# Reading a minibinder interface, swap by swap

The target is a DUF1987 domain-containing protein from Carboxylicivirga, and the sequence used here may be just one domain of it. The binder is a 76-residue minibinder. All structures and effects below are computed, and none has been confirmed by experiment.

Target sequence: MKPLVKEATPKTPYLNFNATNGYFQIAGKSIPENPHNLFDPILEWLDDYTSNPLPETKVDIKLEYFNTSSSVFLLSVLKKLKALYKEGYETNICWYCDKKDDDMIEAGEDYQSIIDIPIKIIEV

Starting binder: RRPLTMKEALDLAERMIRQAFDGFNVVQEGEIFHVWSKKLETEDDVVELLMRALKREGIRHRVDVKSARYFTVEVL

Computed backbone of the complex, before any changes:
């Protein structure tokens, strides 16, 4: 399974999704003009991964900012990870945010509450 | 951050609603947005995510779920 790797732009995040080691990273800003171009490949990649996953998956979400369309797509990403967790696979999700960024801290807490699986909020 | 005017709140709320409920019809009636679809059902967690995002932007609001395919957002 090929890794999903994309460099960050001013409007789209860095992506590094690796099925060989089970490490996924989303970092930067997500304000895409066409959110489907960004997120549909991620969701499709996750569908392939979750059909035959590794025993342990680690996910680092390091978003500095995201718009409302991205927030809904990110919820879809988290739901796929929730399904993985509910199937009994070890699934470690970390939400990194600047300790001075109350909005991003609250956003992480909102996902934590809505998705109802372990998400670690890491204030840096 | 400074408080939004009603016009700014309505403009931002409309944009956020359309972004969260892509594929739904959105019709504004004064300070009330009617959000409905003939085919798609509203997902409770997406509605909750929208409400939390509106609050974070400082937009006072009231959501009323009318049916599985229809809800309203009133900006206060």
């Amino acid at each position: 399974m090929k890794p999903l790797v994309k460099e960050a732009t001013p409007k789209t995040p860095y992506l590094n999704f690796n099925a060989t080691n089970g490490y996924f990273q989303i970092a930067g800003k997500s304000i895409p003009e066409n959110p489907h171009n960004l997120f549909d490949p991620i969701l499709e990649w996750l569908d392939d991964y979750t059909s035959n996953p590794l025993p342990e998956t680690k996910v680092d979400i390091k978003l500095e900012y995201f718009n409302t369309s991205s927030s809904v797509f990110l919820l879809s990403v988290l739901k796929k990870l929730k399904a993985l967790y509910k199937e009994g696979y070890e699934t470690n999700i970390c939400w990194y945010c600047d300790k001075k960024d109350d909005d991003m801290i609250e956003a992480g807490e909102d996902y934590q509450s809505i998705i109802d699986i372990p998400i670690k909020i890491i204030e840096v | 951050r400074r408080p939004l005017t009603m016009k700014e709140a309505l403009d931002l709320a409309e944009r956020m609603i359309r972004q969260a409920f892509d594929g739904f019809n959105v019709v504004q009636e004064g300070e009330i947005f009617h959000v409905w679809s003939k085919k798609l059902e509203t997902e409770d967690d997406v509605v909750e995510l929208l409400m939390r995002a509106l609050k974070r932007e400082g937009i006072r609001h009231r959501v009323d779920v009318k049916s599985a395919r229809y809800f309203t957002v009133e900006v206060l």

The starting design lays its second helix against a mostly helical face of the target. In the middle, binder L49 nestles among the target's S71, V72, L75, Y111 and I114. Nearby, binder D45, V46 and E48 rest against target L75, V72 and I114, respectively.

Charge pairs flank this patch. On one side, binder E43 and D45 form salt bridges with the target's K79. On the other, binder R52 and R56 pair with the target's D110, and binder R1 with its D103. From the binder's first helix, Q19 hydrogen-bonds to the backbone of target T68 and S69.

Every swap is made in the binder. Each mutant is built from the best design so far, the incumbent, and compared with it.

1. Does R1→L + A20→H + R52→K leave the binder's affinity intact? No, predicted affinity drops sharply. Leucine at the binder's tip gives up the salt bridge to target D103. Lysine at 52 still lies against target D110 and I114, but loses arginine's salt bridge to D110 and hydrogen bond to S113, perhaps because it lacks the reach and the broad bonding group. Histidine at 20, in the first helix, presses on target T68 and V72, which alanine only grazed, while neighboring Q19 loses its backbone hydrogen bonds. Any of these could contribute, and the starting design stays.

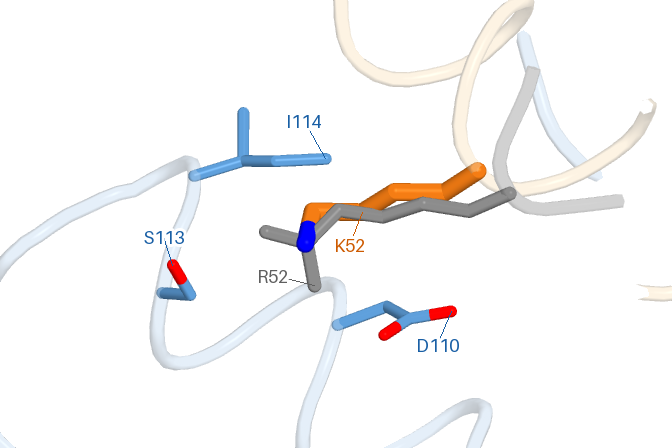
Binder swap R52→K beside target D110, S113 and I114, with the old side chain in gray, the new one in orange and target residues in blue. Here and below, any dashes link polar atoms that lie close in one sampled model; the text goes by what most predictions agree on, which may be fewer bonds.

2. Would M16→Q + L49→F tighten or loosen the grip on the target? Loosen it a great deal, the prediction says. The mutant cannot be placed on the target with confidence, so there are no new contacts to read. Binder M16, in the first helix, only brushed target T68, whereas L49 filled the central hydrophobic patch. A rigid aromatic ring may fit poorly where leucine sat, though the methionine swap could also matter.

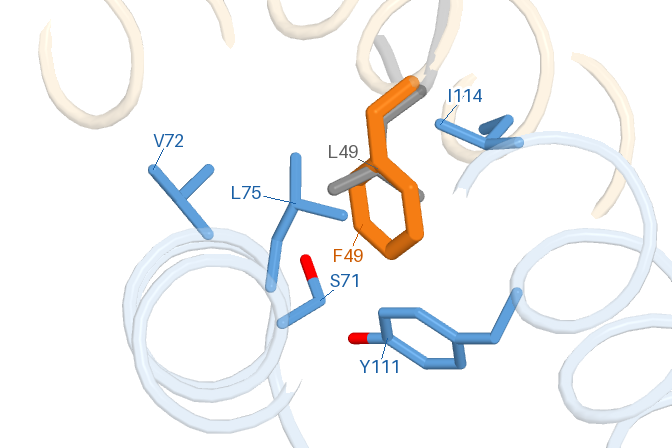
Binder swap L49→F among target S71, V72, L75, Y111 and I114.

3. How does D22→E + E57→K bind compared with the incumbent? It is predicted to bind more tightly. Aspartate at 22, in a binder loop, hardly reached the target's H36. Glutamate, one carbon longer, leans against that histidine and hydrogen-bonds to it. Position 57, on the second helix, makes no lasting contact with either charge, although a lysine could suit the acidic target surface near R56. The credit can't be divided, and both swaps enter the new incumbent.

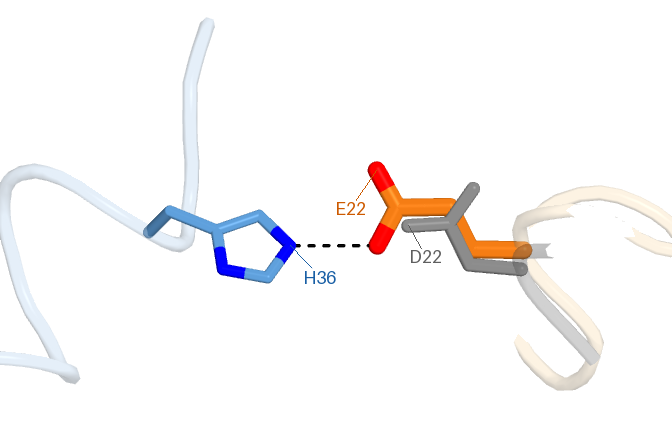
Binder swap D22→E next to target H36.

4. Is V46→Q + E48→K + L49→V a gain, a loss or a wash? A large predicted loss. Along the second helix, Q46 still touches target V72 and K48 still touches target I114. Valine at 49, however, keeps only S71 and L75 of leucine's target partners, letting go of V72, Y111 and I114. It seems too short to span the patch. Binder D45 picks up contact with target I114, but Q19 and R52 lose their hydrogen bonds, suggesting that the disturbance spreads.

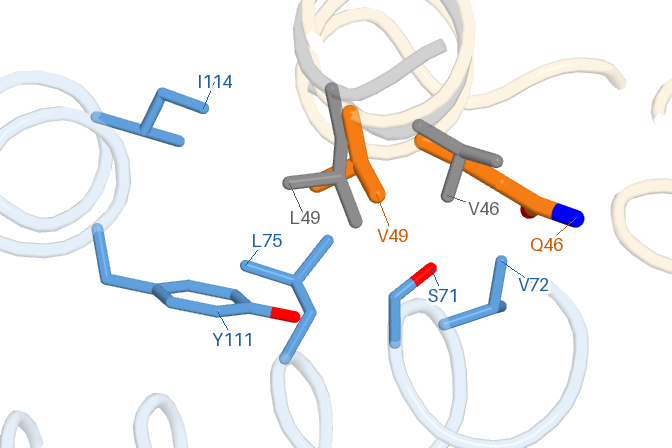
Binder swaps L49→V and V46→Q with target S71, V72, L75, Y111 and I114.

5. Does affinity survive E22→D + L49→M + R56→E? No, it falls steeply in the prediction, and no reliable bound arrangement emerges. The swaps shorten the side chain that reached target H36, put a more flexible one in the central patch, and reverse the charge at 56. That last change is an obvious suspect: arginine lay against target D103 and A107 and paired with D110, so glutamate would bring an acid among acids. This mutant cannot separate the causes.

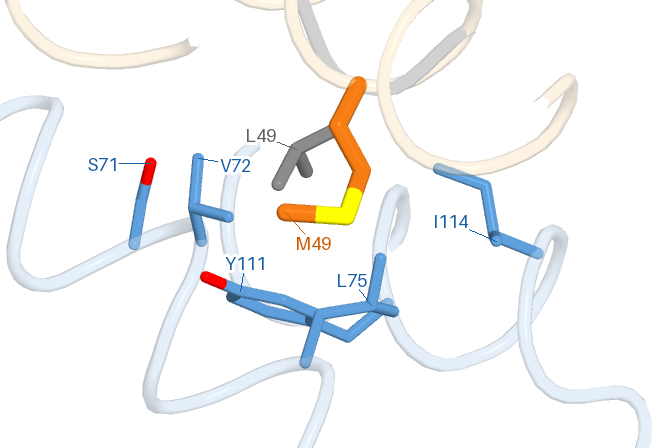
Binder swap L49→M, laid onto the earlier design's pose, with target S71, V72, L75, Y111 and I114.

6. Would E22→R + E48→I + R56→K make the hold firmer or weaker? Much weaker, as modelled, again without a trustworthy placement. Arginine replaces the glutamate bonded to target H36, isoleucine replaces the one resting on target I114, and lysine takes over the position facing target D110. Keeping a positive charge at 56 is not enough to rescue this combination, but without contacts the cause stays open.

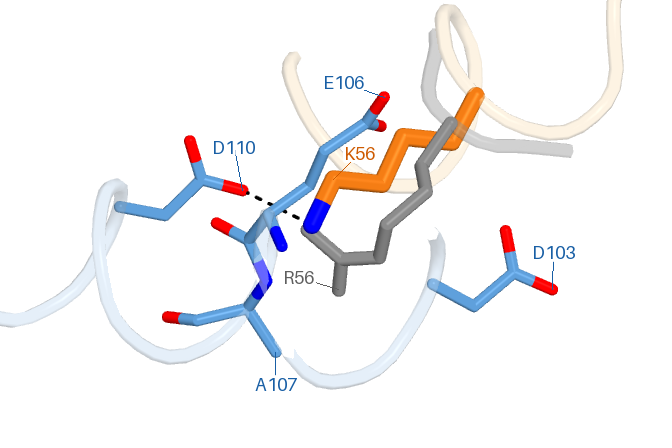
Binder swap R56→K near target D103, E106, A107 and D110.

7. How does E43→V + R56→K measure up to the incumbent? Its predicted binding is far weaker. Valine in the loop before the second helix cannot replace glutamate's salt bridge to target K79. Lysine at 56 keeps the bridge to target D110, but trades contact with D103 and A107 for E106. Meanwhile binder D45 moves from target L75 to I114, and Q19 loses its backbone hydrogen bonds. Altering both charged flanks may shift how the binder sits.

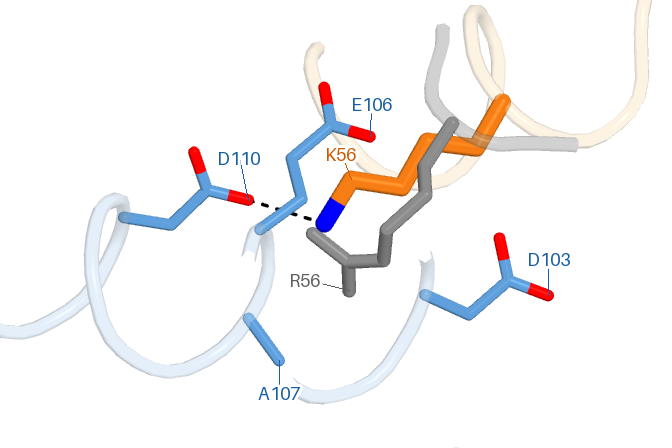
Binder swap R56→K with target D103, E106, A107 and D110.

8. Gain, loss or wash for L49→A + R52→V + R56→F? A heavy computed loss, with no dependable pose. These positions run along the target-facing side of the second helix. Alanine removes most of the side chain that filled the hydrophobic patch, and neither valine nor phenylalanine can form a salt bridge with target D110. The mutant probably gives up both shape and charge complementarity.

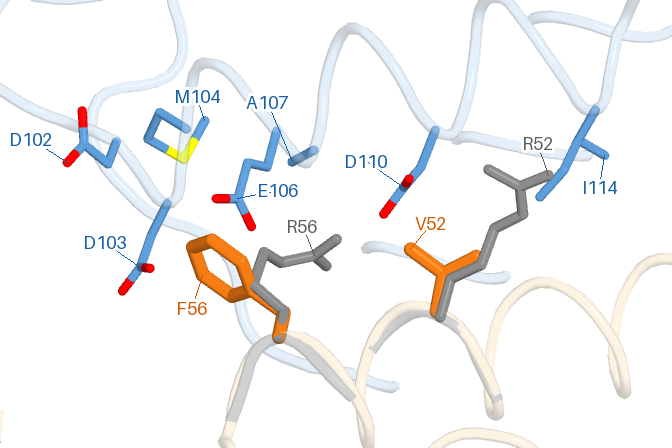
Binder swaps R56→F and R52→V, laid onto the earlier design's pose, near target D103, E106, A107, D110 and I114.

9. Does A20→L + R56→Y preserve affinity? No, the prediction shows a large drop and leaves the binder's position uncertain. Tyrosine can hydrogen-bond, but it brings no positive charge to pair with target D110. Leucine adds bulk where alanine just skimmed target T68 and V72, and might crowd the first helix away. Either is plausible, and neither is tested alone.

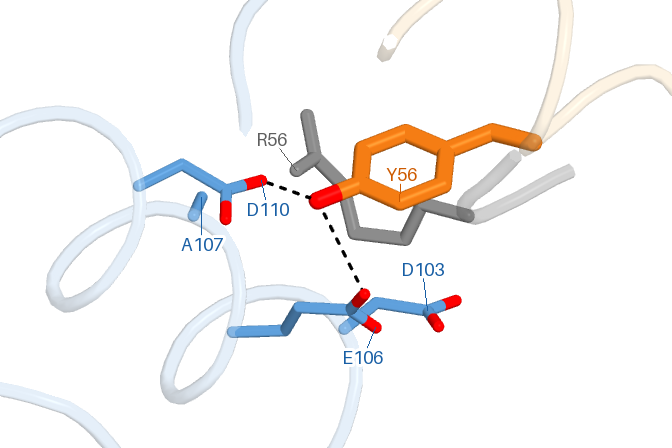
Binder swap R56→Y beside target D103, E106, A107 and D110.

10. Would E22→D + Y70→F tighten or loosen the grip? Likely neither, as predicted binding is about the same. Aspartate loses the hydrogen bond to target H36 and goes back to grazing it. Position 70, on the binder's fourth strand, stays out of the interface, and binder R56 adds contact with target E106. So the H36 bond looks dispensable, and may not be what drove mutant 3's gain. The incumbent keeps E22 and Y70.

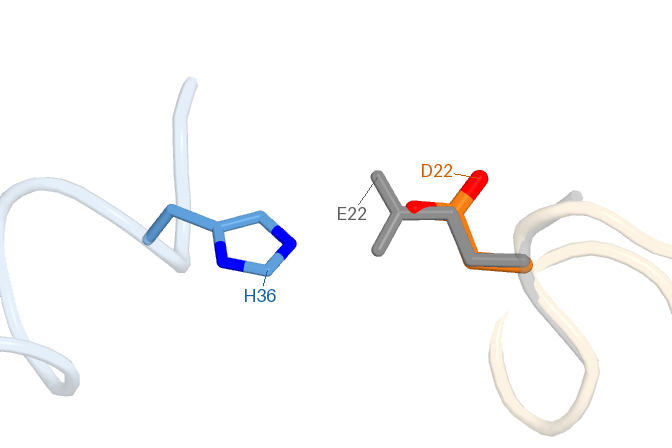
Binder swap E22→D next to target H36.

11. How does L49→V + R52→Q compare with the incumbent? It is expected to bind far more weakly. As in mutant 4, valine reaches only target S71 and L75. Neutral glutamine at 52 still touches target D110, but the salt bridge, the hydrogen bond to S113 and the contact with I114 all go. Binder R56 also slips off target D103. Both swaps retreat from the target's Y111 and I114 side of the patch, which may explain the size of the drop.

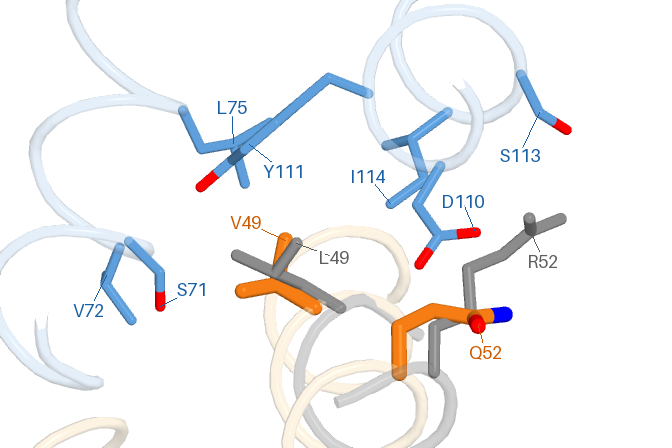
Binder swaps L49→V and R52→Q with target S71, V72, L75, D110, Y111, S113 and I114.

12. Is R1→W + A20→V + L49→M a gain, a loss or a wash? A large loss, by prediction. Tryptophan forfeits the salt bridge to target D103 and finds no replacement. Methionine covers most of leucine's patch but misses target Y111. Valine at 20 settles against target V72, while binder V46 loses that contact and Q19 loses its backbone hydrogen bonds. R56 gains a touch on target E106. Every mutant that enlarges A20 has fared badly, hinting at limited room, though each carried other swaps.

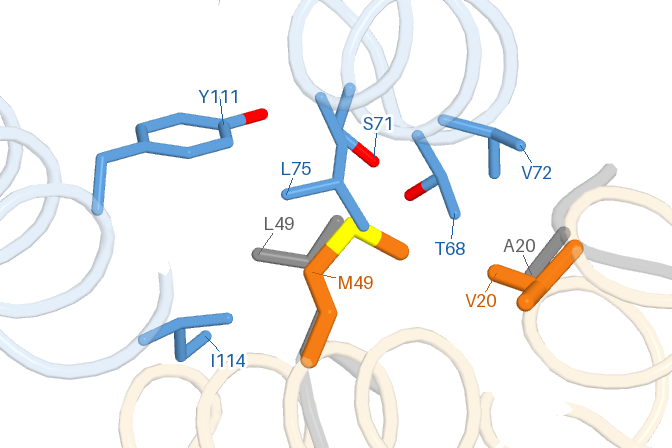
Binder swaps L49→M and A20→V with target T68, S71, V72, L75, Y111 and I114.

13. Does A53→E + Y70→K leave affinity intact? Predicted affinity actually increases. Alanine at 53, a helical turn beyond L49, made no lasting contact. Glutamate reaches across to hydrogen-bond with target T68 and S71, whose hydroxyl groups are natural partners for a carboxylate. Lysine at 70 stays clear of the target, as tyrosine did. The new reach at 53 is the visible explanation, although it isn't isolated. Both swaps are carried forward.

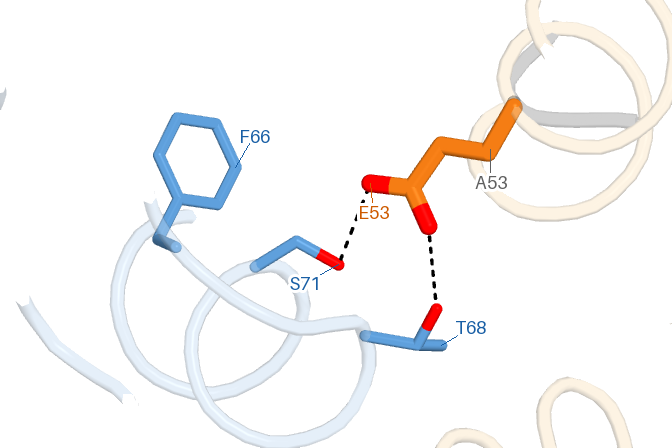
Binder swap A53→E near target F66, T68 and S71.

14. Would Q19→L + E53→K + R56→V strengthen or weaken the hold? Weaken it greatly, says the prediction, which offers no credible pose. Leucine's side chain cannot make glutamine's hydrogen bonds to the backbone of target T68 and S69. Lysine reverses the charge beside target T68 and S71, and valine cannot pair with target D110. With several polar attachments changed together, no single swap can take the blame.

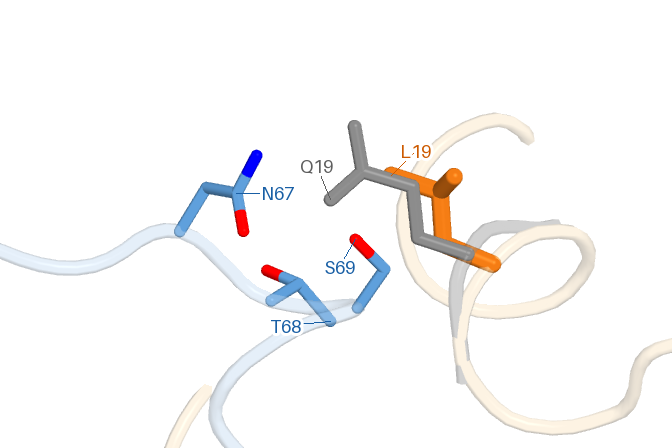
Binder swap Q19→L beside target N67, T68 and S69.

15. How does E14→F + V27→E bind relative to the incumbent? About equally well in the prediction. Position 14 is on the binder's first helix and 27 on its first strand, and neither engages the target before or after. The swaps change polarity considerably, but apparently in places that matter little to the interface. Neither is kept.

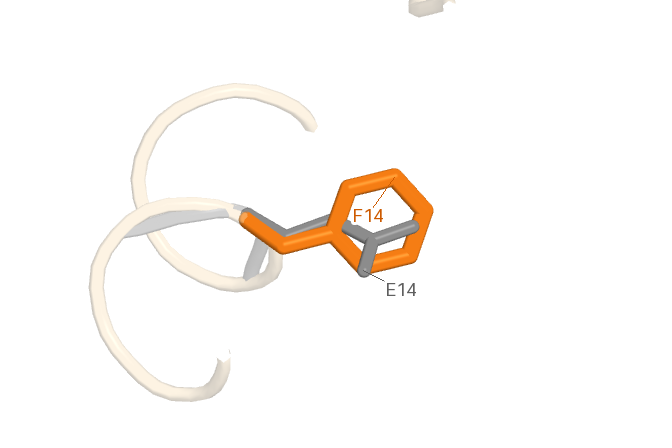
Binder swap E14→F, with no target residue close enough to be drawn.

16. Gain, loss or wash for E14→F + K55→E? A predicted loss. Neither position holds a contact with the target in either form, so contacts don't explain it. Since E14→F was tolerated in the previous mutant, suspicion leans toward K55→E. It adds negative charge to the second helix between R52 and R56, which face an acidic surface, but that explanation is only an inference.

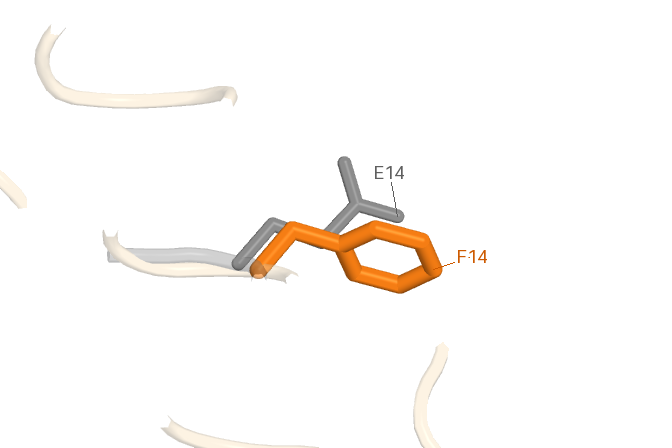
Binder swap E14→F, shown without target residues because none is near enough.

17. Does T42→I + L50→F + D64→H keep affinity where it was? No, computed affinity rises. The positions lie in a binder loop, the second helix and the third strand, and none makes a steady contact with the target, before or after. Binder L49 even loses touch with target V72, and E53 drops its hydrogen bond to target T68. The contacts don't account for the gain, which might come from packing within the binder. All three swaps join the incumbent.

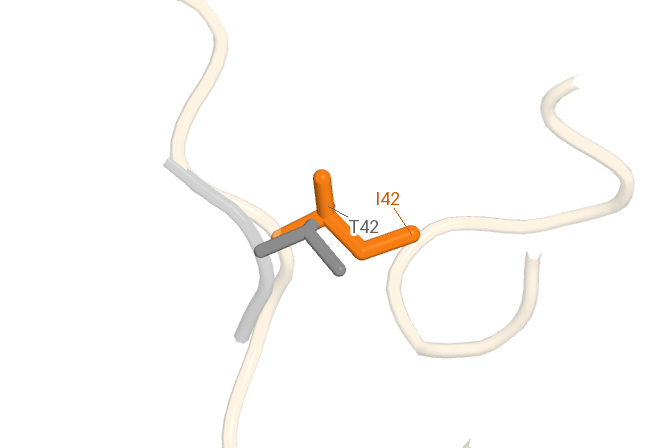
Binder swap T42→I, with no target residue within drawing range.

18. Would E53→L + F71→L tighten or loosen the grip? Probably neither, since the prediction hardly moves. Leucine at 53 replaces the hydrogen bond to target S71 with simple contact against it. Binder position 71, on the fourth strand, remains outside the interface. Binder L49 regains target V72, and D45 adds close contact with target K79. Filling the space at 53 may therefore matter as much as hydrogen bonding there. The incumbent stays.

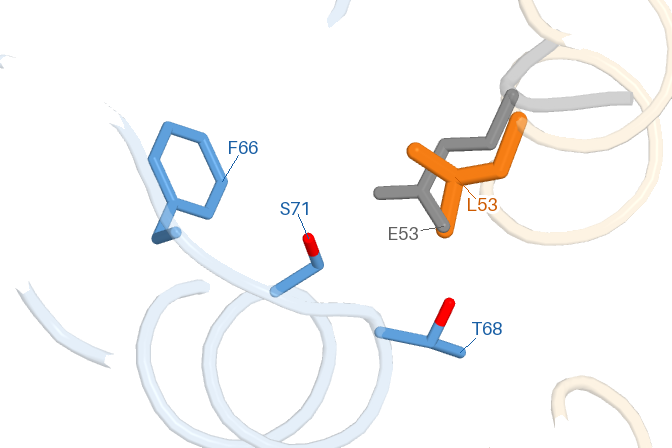
Binder swap E53→L near target F66, T68 and S71.

The best design overall is mutant 17, which carries D22→E + T42→I + L50→F + A53→E + E57→K + D64→H + Y70→K. It is predicted to bind far better than the starting design, with a confidently modelled interface.

Final binder: RRPLTMKEALDLAERMIRQAFEGFNVVQEGEIFHVWSKKLEIEDDVVELFMRELKRKGIRHRVHVKSARKFTVEVL

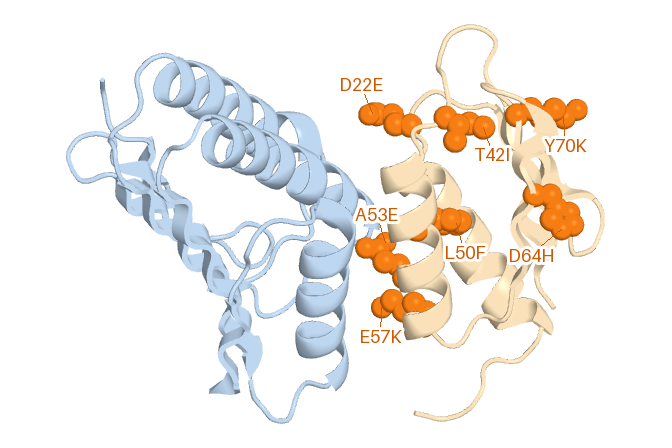
The whole final complex, with the target in pale blue, the binder in pale orange and side chains that differ from the start as orange spheres.

So what does this target want? The predictions favor leucine at binder position 49, against the target's S71, L75, Y111 and I114, with V46 and E48 alongside. They favor arginines at binder 52 and 56 for target D110, another at 1 for target D103, and acids at 43 and 45 for target K79. In the binder's first helix, they favor Q19 bonded to the backbone of target T68 and S69, with a small alanine beside it at 20.

The edges look more forgiving. Binder position 53 accommodates glutamate or leucine against target S71, and position 22 accommodates either acid near target H36.

The predictions argue against replacing L49, trading away the interface arginines even for lysine, enlarging A20, and possibly putting an acid at binder position 55. Because the swaps always came in groups, these are patterns across mutants rather than single-residue verdicts. Every predicted gain left the central side chains in place and changed the residues around them.